# Reading a Nanobody Interface, One Variant at a Time

Our target today is the HEPN AbiU2-like domain-containing protein from Alteromonadales; the sequence shown may be one domain of it. Every structure and binding outcome here is computed, not measured, and any of them could be wrong.

Target sequence: MNHNTMTLIGIQQIILDECLRALFYTRKYQTLDKTDFNKTCNACFTKTLIIQWCQIFGSRKEQVHWSKLQLPTGYPKFGQEIILSSNGLSAAEWKSYHNKMTTIRNKFFAHFDLDQLRGNIPCFEPALSVLLAYRQYLIDIIEHSNKQGQMVNRNFFDNDVLIEKIKEELAW

The binder is a nanobody, a single antibody domain that usually makes contact through three loops: CDR1, CDR2 and CDR3. Numbering simply runs along each chain as shown.

Starting design: QVQLVESGGGLVQAEGSLRLSCLVSGDYFRYGLMGWYRQAPGKQREFVARILSPAITLYADSVRGRFTISKDNSKKTLYLQMGSLQPEDTAVYYCRLLGEDTYWGQGTQVTVSS

Predicted complex (target, then binder):
């Protein structure tokens, strides 16, 4: 892999890990009393989750979108087949879900209140599944590169290790 | 709650074949990364195979070309077709589902006699 690809992977890793953290933080705050403080925190983490998810999985115009990753011949490819397999959605269901996520992200630029979206916020399970699949894909291509003797030193925590660390942070 | 139940293990002679199954049950199953791991006596648990899609599968070097991972979503079942088995493949084989939580099965014993 060249330097530009490694830089993109590094940026994507940071965004994926922050997005994953925000997702679990929203779940924690949804279990708490609905004080103004807790609602505000939940709204902030929900916005962060959707914005960062869309940086990777939203519009192909995003500079760090998953489709911008260019790998040499012989590397595994990430694409719609893996996305659909990871979330169990049909292509039509995925398109609808993707449109909901990008539409909500765009409304944040118009100072939209998340309370006004109540009942219209999608379930985040498909977003989580795609996130974990792509994060695992990045781990796998780094391992592939290292087996080719490139000696790429990317220290991603395995998905389950990172999730356990996040849950320990939330054990209050 | 999600439960993973492995089956299909047993005793087989070298060069033999086995097919492992992992049935996923529970109210909350739709998503996640699925794979197979194994642990030989006195050794660390090691990766065997992972499926990202029907077209993209990953294998440990020690099993590449001999093992095939597959998934049947309608039956909620993960498979590992093991061929050309060797005594070194003797281990407890575990199914894994990683999603919101990490789920492991209880394991199924595979014993390959020389």
């Amino acid at each position: 892999m060249n330097h530009n690809t490694m830089t993109l992977i590094g940026i994507q890793q940071i965004i994926l890990d922050e997005c994953l953290r925000a997702l679990f933080y929203t779940r924690k705050y949804q279990t708490l009393d609905k004080t103004d403080f807790n609602k505000t925190c939940n709204a902030c983490f929900t916005k962060t989750l959707i914005i960062q998810w869309c940086q990777i999985f939203g519009s192909r115009k995003e500079q760090v979108h998953w489709s911008k990753l260019q790998l040499p011949t012989g590397y595994p490819k990430f694409g719609q087949e893996i996305i659909l397999s990871s979330n169990g959605l049909s292509a039509a269901e995925w398109k609808s879900y993707h449109n909901k996520m990008t539409t909500i992200r765009n409304k944040f630029f118009a100072h939209f209140d998340l309370d006004q979206l109540r009942g219209n916020i999608p379930c985040f399970e498909p977003a989580l599944s795609v996130l974990l699949a792509y994060r695992q894909y990045l781990i796998d291509i780094i391992e592939h590169s290292n087996k080719q003797g490139q000696m790429v030193n990317r220290n991603f925590f395995d998905n389950d290790v990172l999730i356990e660390k996040i849950k320990e942070e939330l054990a209050w | 709650q999600v439960q993973l139940v492995e089956s299909g293990g047993g005793l087989v002679q070298a060069e033999g074949s086995l097919r492992l199954s992992c049935l996923v049950s529970g109210d909350y199953f739709r998503y996640g990364l699925m794979g197979w791991y194994r642990q030989a006596p006195g050794k660390q648990r090691e990766f065997v195979a992972r499926i990202l899609s029907p077209a993209i599968t990953l294998y440990a070097d020690s099993v590449r070309g001999r093992f095939t991972i597959s998934k049947d979503n309608s039956k909620k079942t993960l498979y590992l077709q093991m061929g050309s088995l060797q005594p070194e493949d003797t281990a407890v084989y575990y199914c894994r589902l990683l999603g919101e939580d990490t789920y492991w099965g209880q394991g199924t014993q595979v014993t390959v006699s020389s």

How does it sit? The modelling gives no trustworthy placement on the target, so we cannot say what any of its residues touches. We change it step by step. The best sequence so far is the parent sequence, and each variant is built from it and compared with it.

## 1. S53F + L58I

Both substitutions are in CDR2. Ser53, small and polar, becomes a bulky aromatic; Leu58 becomes Ile, similar in size but branched differently. What the old residues touch is unknown.

Re: S53F + L58I on this binder — it is predicted to bind the target more loosely. The parent sequence stays as it was.

The variant has no reliable placement either, so no contacts explain the result.

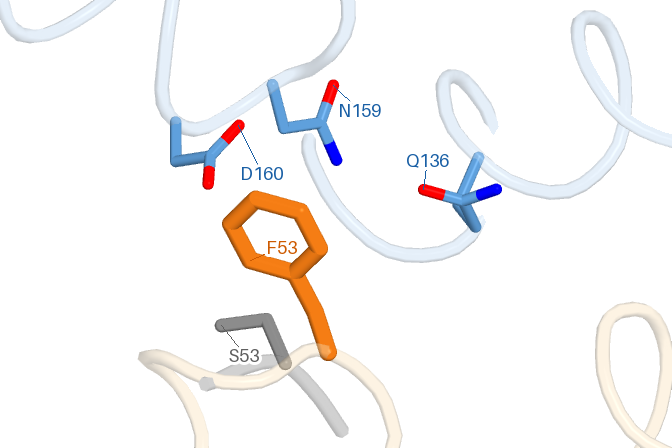
Close-up of S53F, with the old side chain in gray, the new one in orange and target residues Gln136, Asn159 and Asp160 in blue; the old binder is laid onto the new pose. Only one of the repeated predictions is pictured each time, with dashes for its possible hydrogen bonds; the discussion ignores those that don't recur across predictions.

## 2. P54K + A55F

Still in CDR2, Pro54 becomes a long, positively charged Lys, and tiny Ala55 becomes Phe. Again, the parent sequence offers no dependable contacts for either.

Scoring P54K + A55F suggests poorer predicted binding to the target. Neither substitution is kept.

The model does not settle on a position for this variant, so the cause stays open.

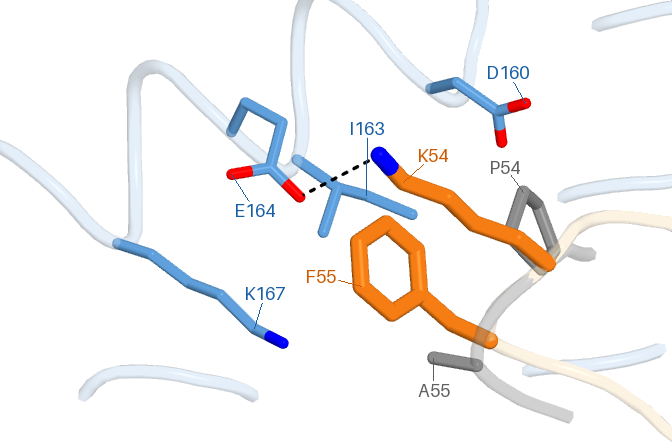
Close-up of P54K + A55F near target residues Asp160, Ile163, Glu164 and Lys167, with the old binder laid onto the new pose.

## 3. Y31H + L33S

Now CDR1. Tyr31 becomes His, a smaller and more polar ring, and Leu33 gives up its greasy side chain for the small hydroxyl of Ser. Their contacts in the parent sequence are unknown.

Y31H + L33S / the target: unfavorable, by prediction. We return to the same parent sequence.

With no believable pose before or after, the contacts cannot tell us why.

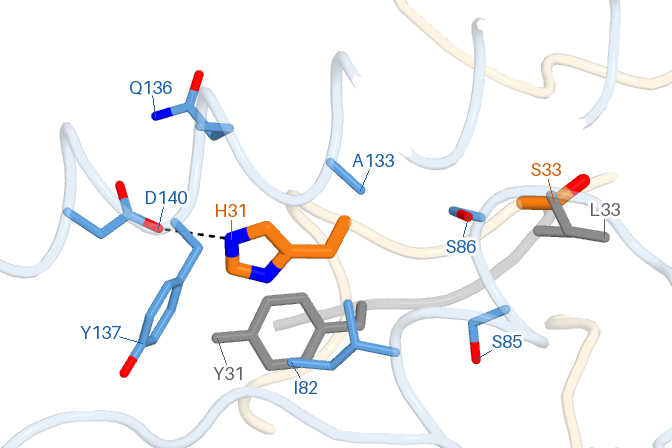
Close-up of Y31H + L33S near target residues Ile82, Ser85, Ser86, Ala133, Gln136, Tyr137 and Asp140, with the old binder laid onto the new pose.

## 4. S53I + E100P

This variant pairs two loops. In CDR2, Ser53 becomes greasy Ile; in CDR3, Glu100 loses its negative charge and becomes Pro, which stiffens the backbone. Neither old residue has a known partner.

The sequence containing S53I + E100P is predicted to bind the target more loosely. The parent sequence is unchanged.

There is still no firm pose to interpret, and so no structural explanation.

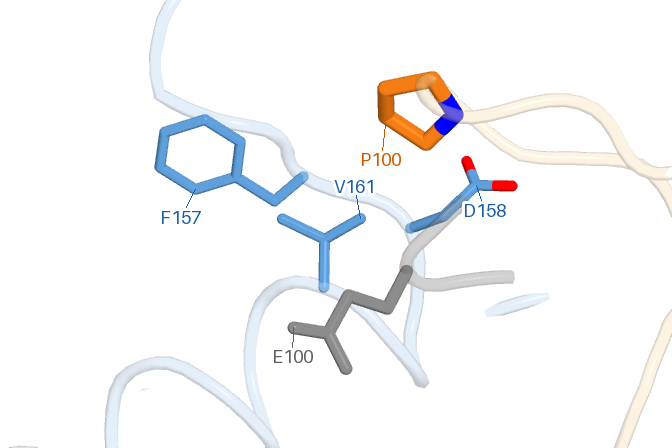
Close-up of E100P near target residues Phe157, Asp158 and Val161, with the old binder laid onto the new pose.

## 5. A55T + E100L

The same two loops again. Ala55 in CDR2 gains a hydroxyl as Thr, and Glu100 in CDR3 becomes nonpolar Leu. We still cannot say what the old side chains touch.

Status of A55T + E100L: predicted affinity improved over the parent sequence. Both substitutions carry forward.

Now contacts appear. Thr55 hydrogen-bonds to the target's Glu81 and rests against it, while Leu100 lies against Glu125 and Leu128. A likely reason is that a nonpolar side chain suits Leu128 better than a charged one, but the two substitutions arrive together and we cannot divide the credit.

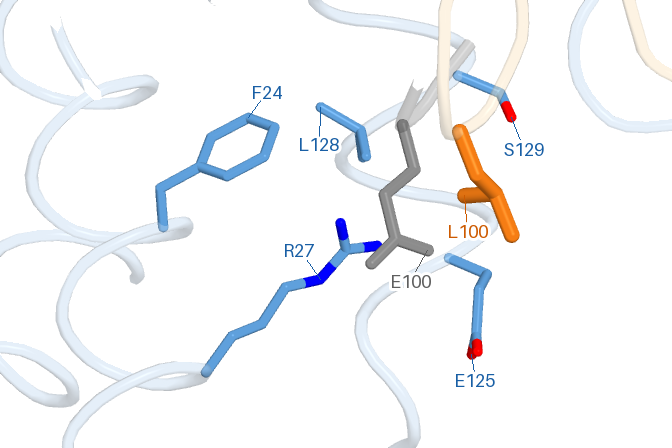
Close-up of E100L near target residues Phe24, Arg27, Glu125, Leu128 and Ser129.

## 6. R30K + R50N

In the new parent sequence, Arg30 of CDR1 makes only slight contact with the target's Ser85 and Gly88. Arg50 of CDR2 does more: it lies against Gln136 and forms a salt bridge with Asp140. The variant makes them Lys and Asn.

Re: R30K + R50N on this binder — it is predicted to bind the target much more loosely. Both arginines stay.

The variant loses its dependable pose, so neither new residue has contacts to report. Asn carries no charge to pair with Asp140, which may matter most, though R30K is not tested alone.

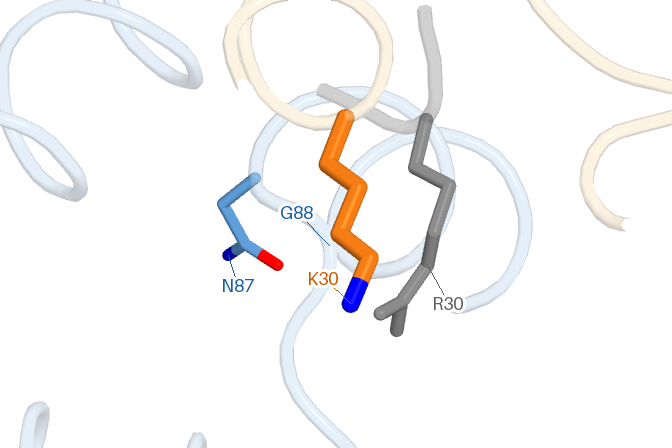
Close-up of R30K near target residues Asn87 and Gly88.

## 7. L100T + T102R

Back to CDR3. Leu100 packs against the target's Glu125 and Leu128, and Thr102 against Asp160. The substitutions bring in a smaller, more polar Thr and a long, positive Arg.

Scoring L100T + T102R suggests far poorer predicted binding to the target. The parent sequence keeps Leu100 and Thr102.

No reliable pose remains. Thr probably offers Leu128 too little nonpolar surface. On paper, Arg102 could pair with Asp160, but opposite charge alone does not rescue this variant.

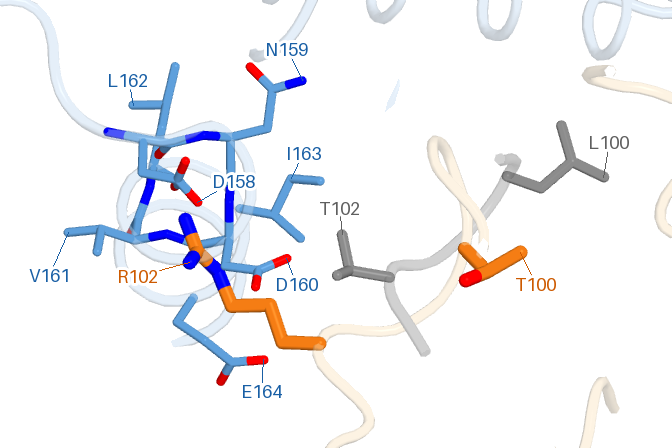
Close-up of L100T + T102R near target residues Asp158 to Glu164, with the variant laid onto the earlier design's pose.

## 8. L100W + D101E

Leu100 still sits on Glu125 and Leu128, and its neighbor Asp101 forms a salt bridge with the target's Lys167. Here Leu becomes Trp, the largest aromatic, and Asp becomes Glu, which has the same charge on a longer arm.

L100W + D101E / the target: favorable, and by a wide margin, in the prediction. Both substitutions carry forward.

Trp100 now packs on Leu23, Phe24, Arg27, Phe124, Glu125 and Leu128, hydrogen-bonds to Glu125, and uses its backbone to hydrogen-bond to Lys167. Glu101 keeps the salt bridge and adds a hydrogen bond to Trp172. Elsewhere, Leu98 loses Leu132 and Thr102 loses Asp160. The broad aromatic surface of Trp probably helps, but D101E shares the result.

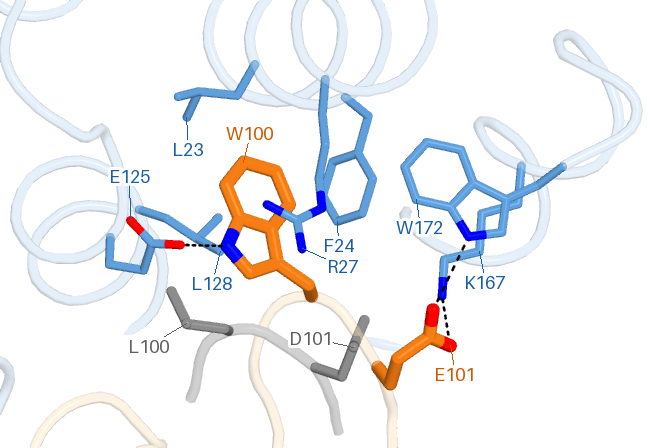
Close-up of L100W + D101E near target residues Leu23, Phe24, Arg27, Glu125, Leu128, Lys167 and Trp172.

## 9. L98W + G99N

If Trp works at 100, what about two positions earlier? Leu98 packs on the target's Asn159 and Ile163; Gly99 only brushes its surroundings. They become Trp and Asn.

The sequence containing L98W + G99N is predicted to bind the target far more loosely. We keep Leu98 and Gly99.

Trp98 has only faint contact with Leu132, Asn159 and Asp160, and Asn99 gains nothing firm. The damage spreads: Tyr31 loses Glu125, and Leu52 loses Gln136 and Tyr137. Added bulk here probably disturbs the fit.

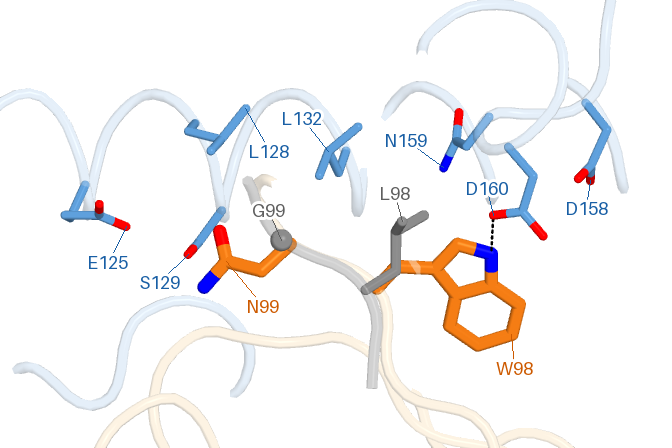
Close-up of L98W + G99N near target residues Glu125, Leu128, Ser129, Leu132, Asp158, Asn159 and Asp160.

## 10. Y31Q + L58F

Tyr31 in CDR1 packs on the target's Asn87 and Glu125, and its backbone hydrogen-bonds to Ser129. Leu58 in CDR2 packs on Asp140. The substitutions are a polar, non-aromatic Gln and a larger, aromatic Phe.

Status of Y31Q + L58F: predicted affinity improved over the parent sequence. Both carry forward.

Gln31 keeps Asn87 and hydrogen-bonds to its backbone, but gives up Glu125 and Ser129. Phe58 keeps Asp140 and adds Pro76, while the binder's Asp61 now reaches Lys147. Leu52 loses Gln136, and Trp100 loses its packing on Glu125. The larger Phe58 may account for part of the gain, but the pair is not separated.

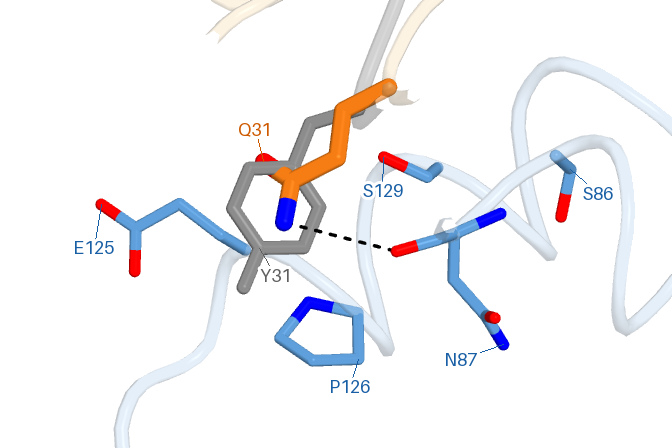
Close-up of Y31Q near target residues Ser86, Asn87, Glu125, Pro126 and Ser129.

## 11. L52E + S53E

Leu52 in CDR2 packs on the target's Ile82 and Tyr137. Ser53 hydrogen-bonds to Glu81 and packs on Glu81 and Ile82. Both become negatively charged Glu.

Re: L52E + S53E on this binder — it is predicted to bind the target much more loosely. Leu52 and Ser53 stay.

The pose is no longer dependable. Two new negative charges, beside nonpolar Ile82 and already negative Glu81, are a plausible cause.

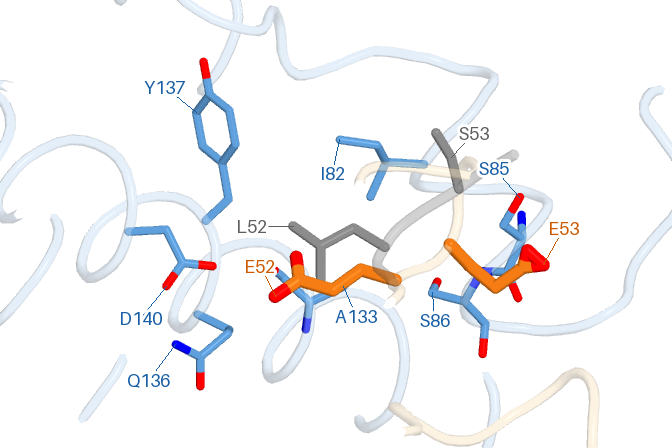
Close-up of L52E + S53E near target residues Ile82, Ser85, Ser86, Ala133, Gln136, Tyr137 and Asp140, with the variant laid onto the earlier design's pose.

## 12. I56L + W100I

Ile56 in CDR2 packs on the target's Pro76 and Ile82. Trp100 packs on Leu23, Phe24, Arg27 and Leu128, with hydrogen bonds to Glu125 and, from its backbone, to Lys167. They become Leu and Ile.

Scoring I56L + W100I suggests far poorer predicted binding to the target. The parent sequence does not change.

Leu56 keeps its contacts and even adds Tyr137. Ile100 keeps only Leu128. Also gone are Ser53's hydrogen bond to Glu81, Leu98's packing on Ile163 and Glu101's hydrogen bond to Trp172. The contacts point to position 100, where Ile is smaller and not aromatic.

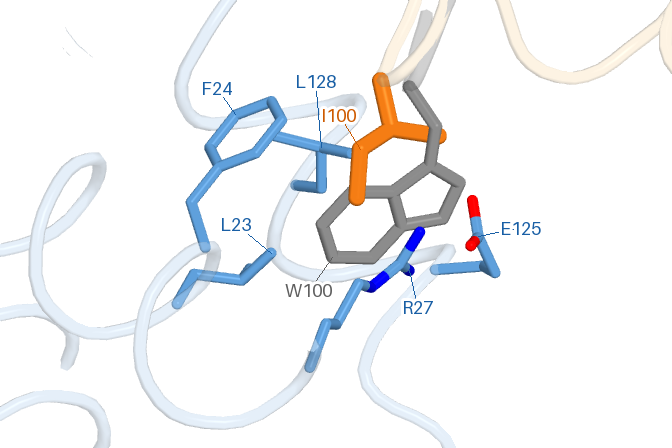
Close-up of W100I near target residues Leu23, Phe24, Arg27, Glu125 and Leu128.

## 13. L33P + T55S

Leu33 in CDR1 packs on the target's Leu132, Ala133 and Gln136. Thr55 hydrogen-bonds to Glu81 and packs on it. The variant has Pro and Ser instead.

L33P + T55S / the target: unfavorable, according to the prediction. Leu33 and Thr55 stay.

Pro33 keeps only Leu132. Ser55 still hydrogen-bonds to Glu81, now from its backbone too, but loses the packing. New hydrogen bonds from Leu52 and Lys71 to Ser85 do not make up the difference. Less nonpolar contact at 33 is a likely factor.

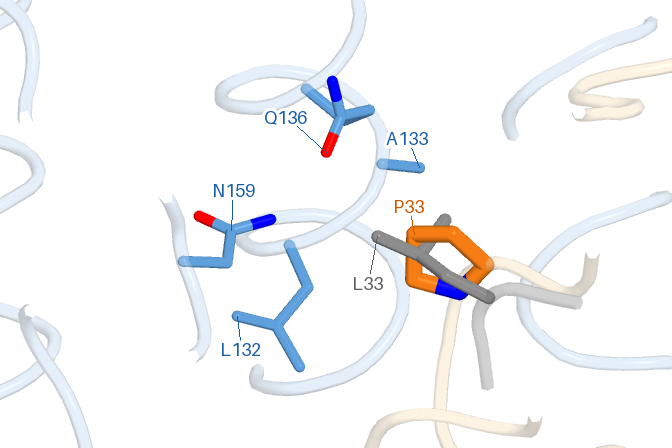
Close-up of L33P near target residues Leu132, Ala133, Gln136 and Asn159.

## 14. R50F + L98S

Arg50 packs on the target's Gln136 and holds its salt bridge with Asp140; Leu98 packs on Asn159 and Ile163. They become Phe and Ser.

The sequence containing R50F + L98S is predicted to bind the target far more loosely. Neither substitution is adopted.

Phe50 keeps Gln136 but has no charge for Asp140. Ser98 makes only glancing contact with Asp160. Trp100 picks up Phe124, which is not enough. Losing charge at one site and nonpolar surface at the other probably both hurt.

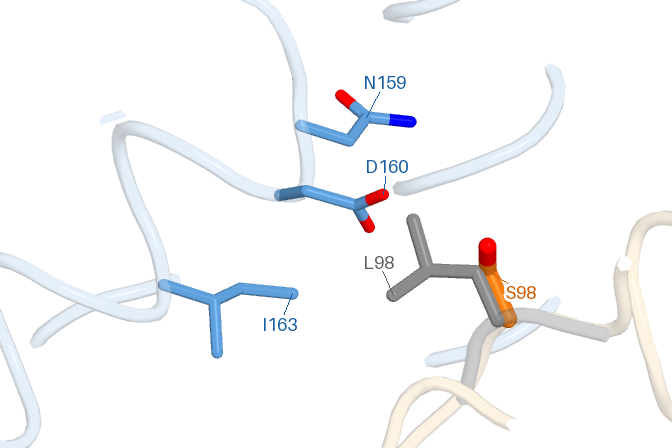
Close-up of L98S near target residues Asn159, Asp160 and Ile163.

## 15. L52S + F58I

Leu52 packs on the target's Ile82 and Tyr137, and Phe58 on Pro76 and Asp140. Both CDR2 residues shrink, to Ser and Ile.

Status of L52S + F58I: predicted affinity much diminished versus the parent sequence. Leu52 and Phe58 stay.

Ser52 has only light contact with Ile82 and Ser85, and Ile58 with Asp140 alone. Ser53 also loses its hydrogen bond to Glu81. Smaller side chains probably leave this surface poorly covered.

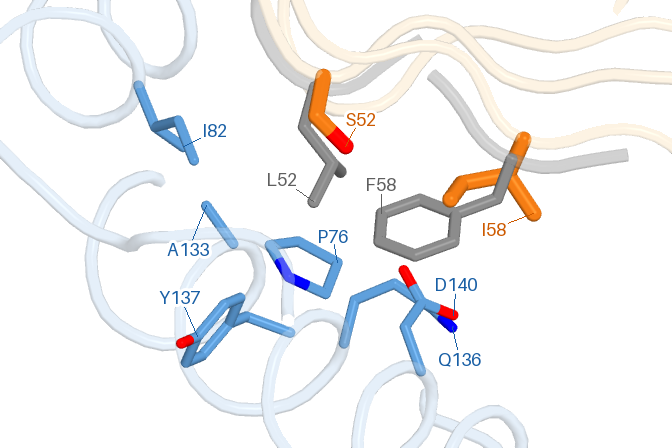
Close-up of L52S + F58I near target residues Pro76, Ile82, Ala133, Gln136, Tyr137 and Asp140.

## Where we finish

The best sequence overall is the one from variant 10. Relative to the start, it carries Y31Q, A55T, L58F, E100W and D101E, and its predicted binding is far better.

Final design: QVQLVESGGGLVQAEGSLRLSCLVSGDYFRQGLMGWYRQAPGKQREFVARILSPTITFYADSVRGRFTISKDNSKKTLYLQMGSLQPEDTAVYYCRLLGWETYWGQGTQVTVSS

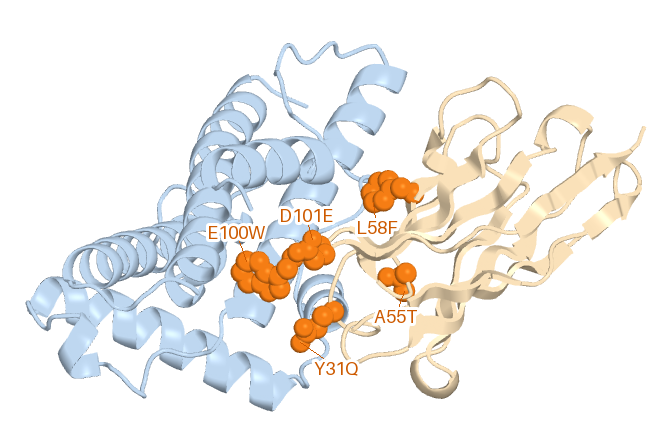
The whole final complex, with the target in pale blue, the binder in pale orange and the side chains that differ from the start as orange spheres.

## What this target wants from a binder

The predictions favor a large aromatic at position 100, against Leu23, Phe24, Arg27 and Leu128. Trp is the best seen; Leu serves less well, and Thr and Ile fare badly, though always alongside another substitution. Next door, an acid at 101 pairs with Lys167.

In CDR2, they favor a positive Arg50 for Asp140, since both uncharged replacements come out far worse in their pairs. Nonpolar Leu52 suits Ile82 and Tyr137, and aromatic Phe58 covers Pro76 and Asp140. Near Glu81, small hydroxyl side chains at 53 and 55 fit well; extra negative charge there looks unwise.

Leu33 and Leu98 are best left as medium-sized nonpolar residues: Ser and Pro at 33, and Trp and Ser at 98, all appear in weaker variants. Gln31 is acceptable beside Asn87, but its own contribution is unproven.

Finally, mind the charges at the edges. Arg96 pairs with Asp160 and Asp61 with Lys147, while the binder's Arg64 sits uncomfortably near that same lysine. Most substitutions here came in pairs, so treat each single-position lesson as a lead to test.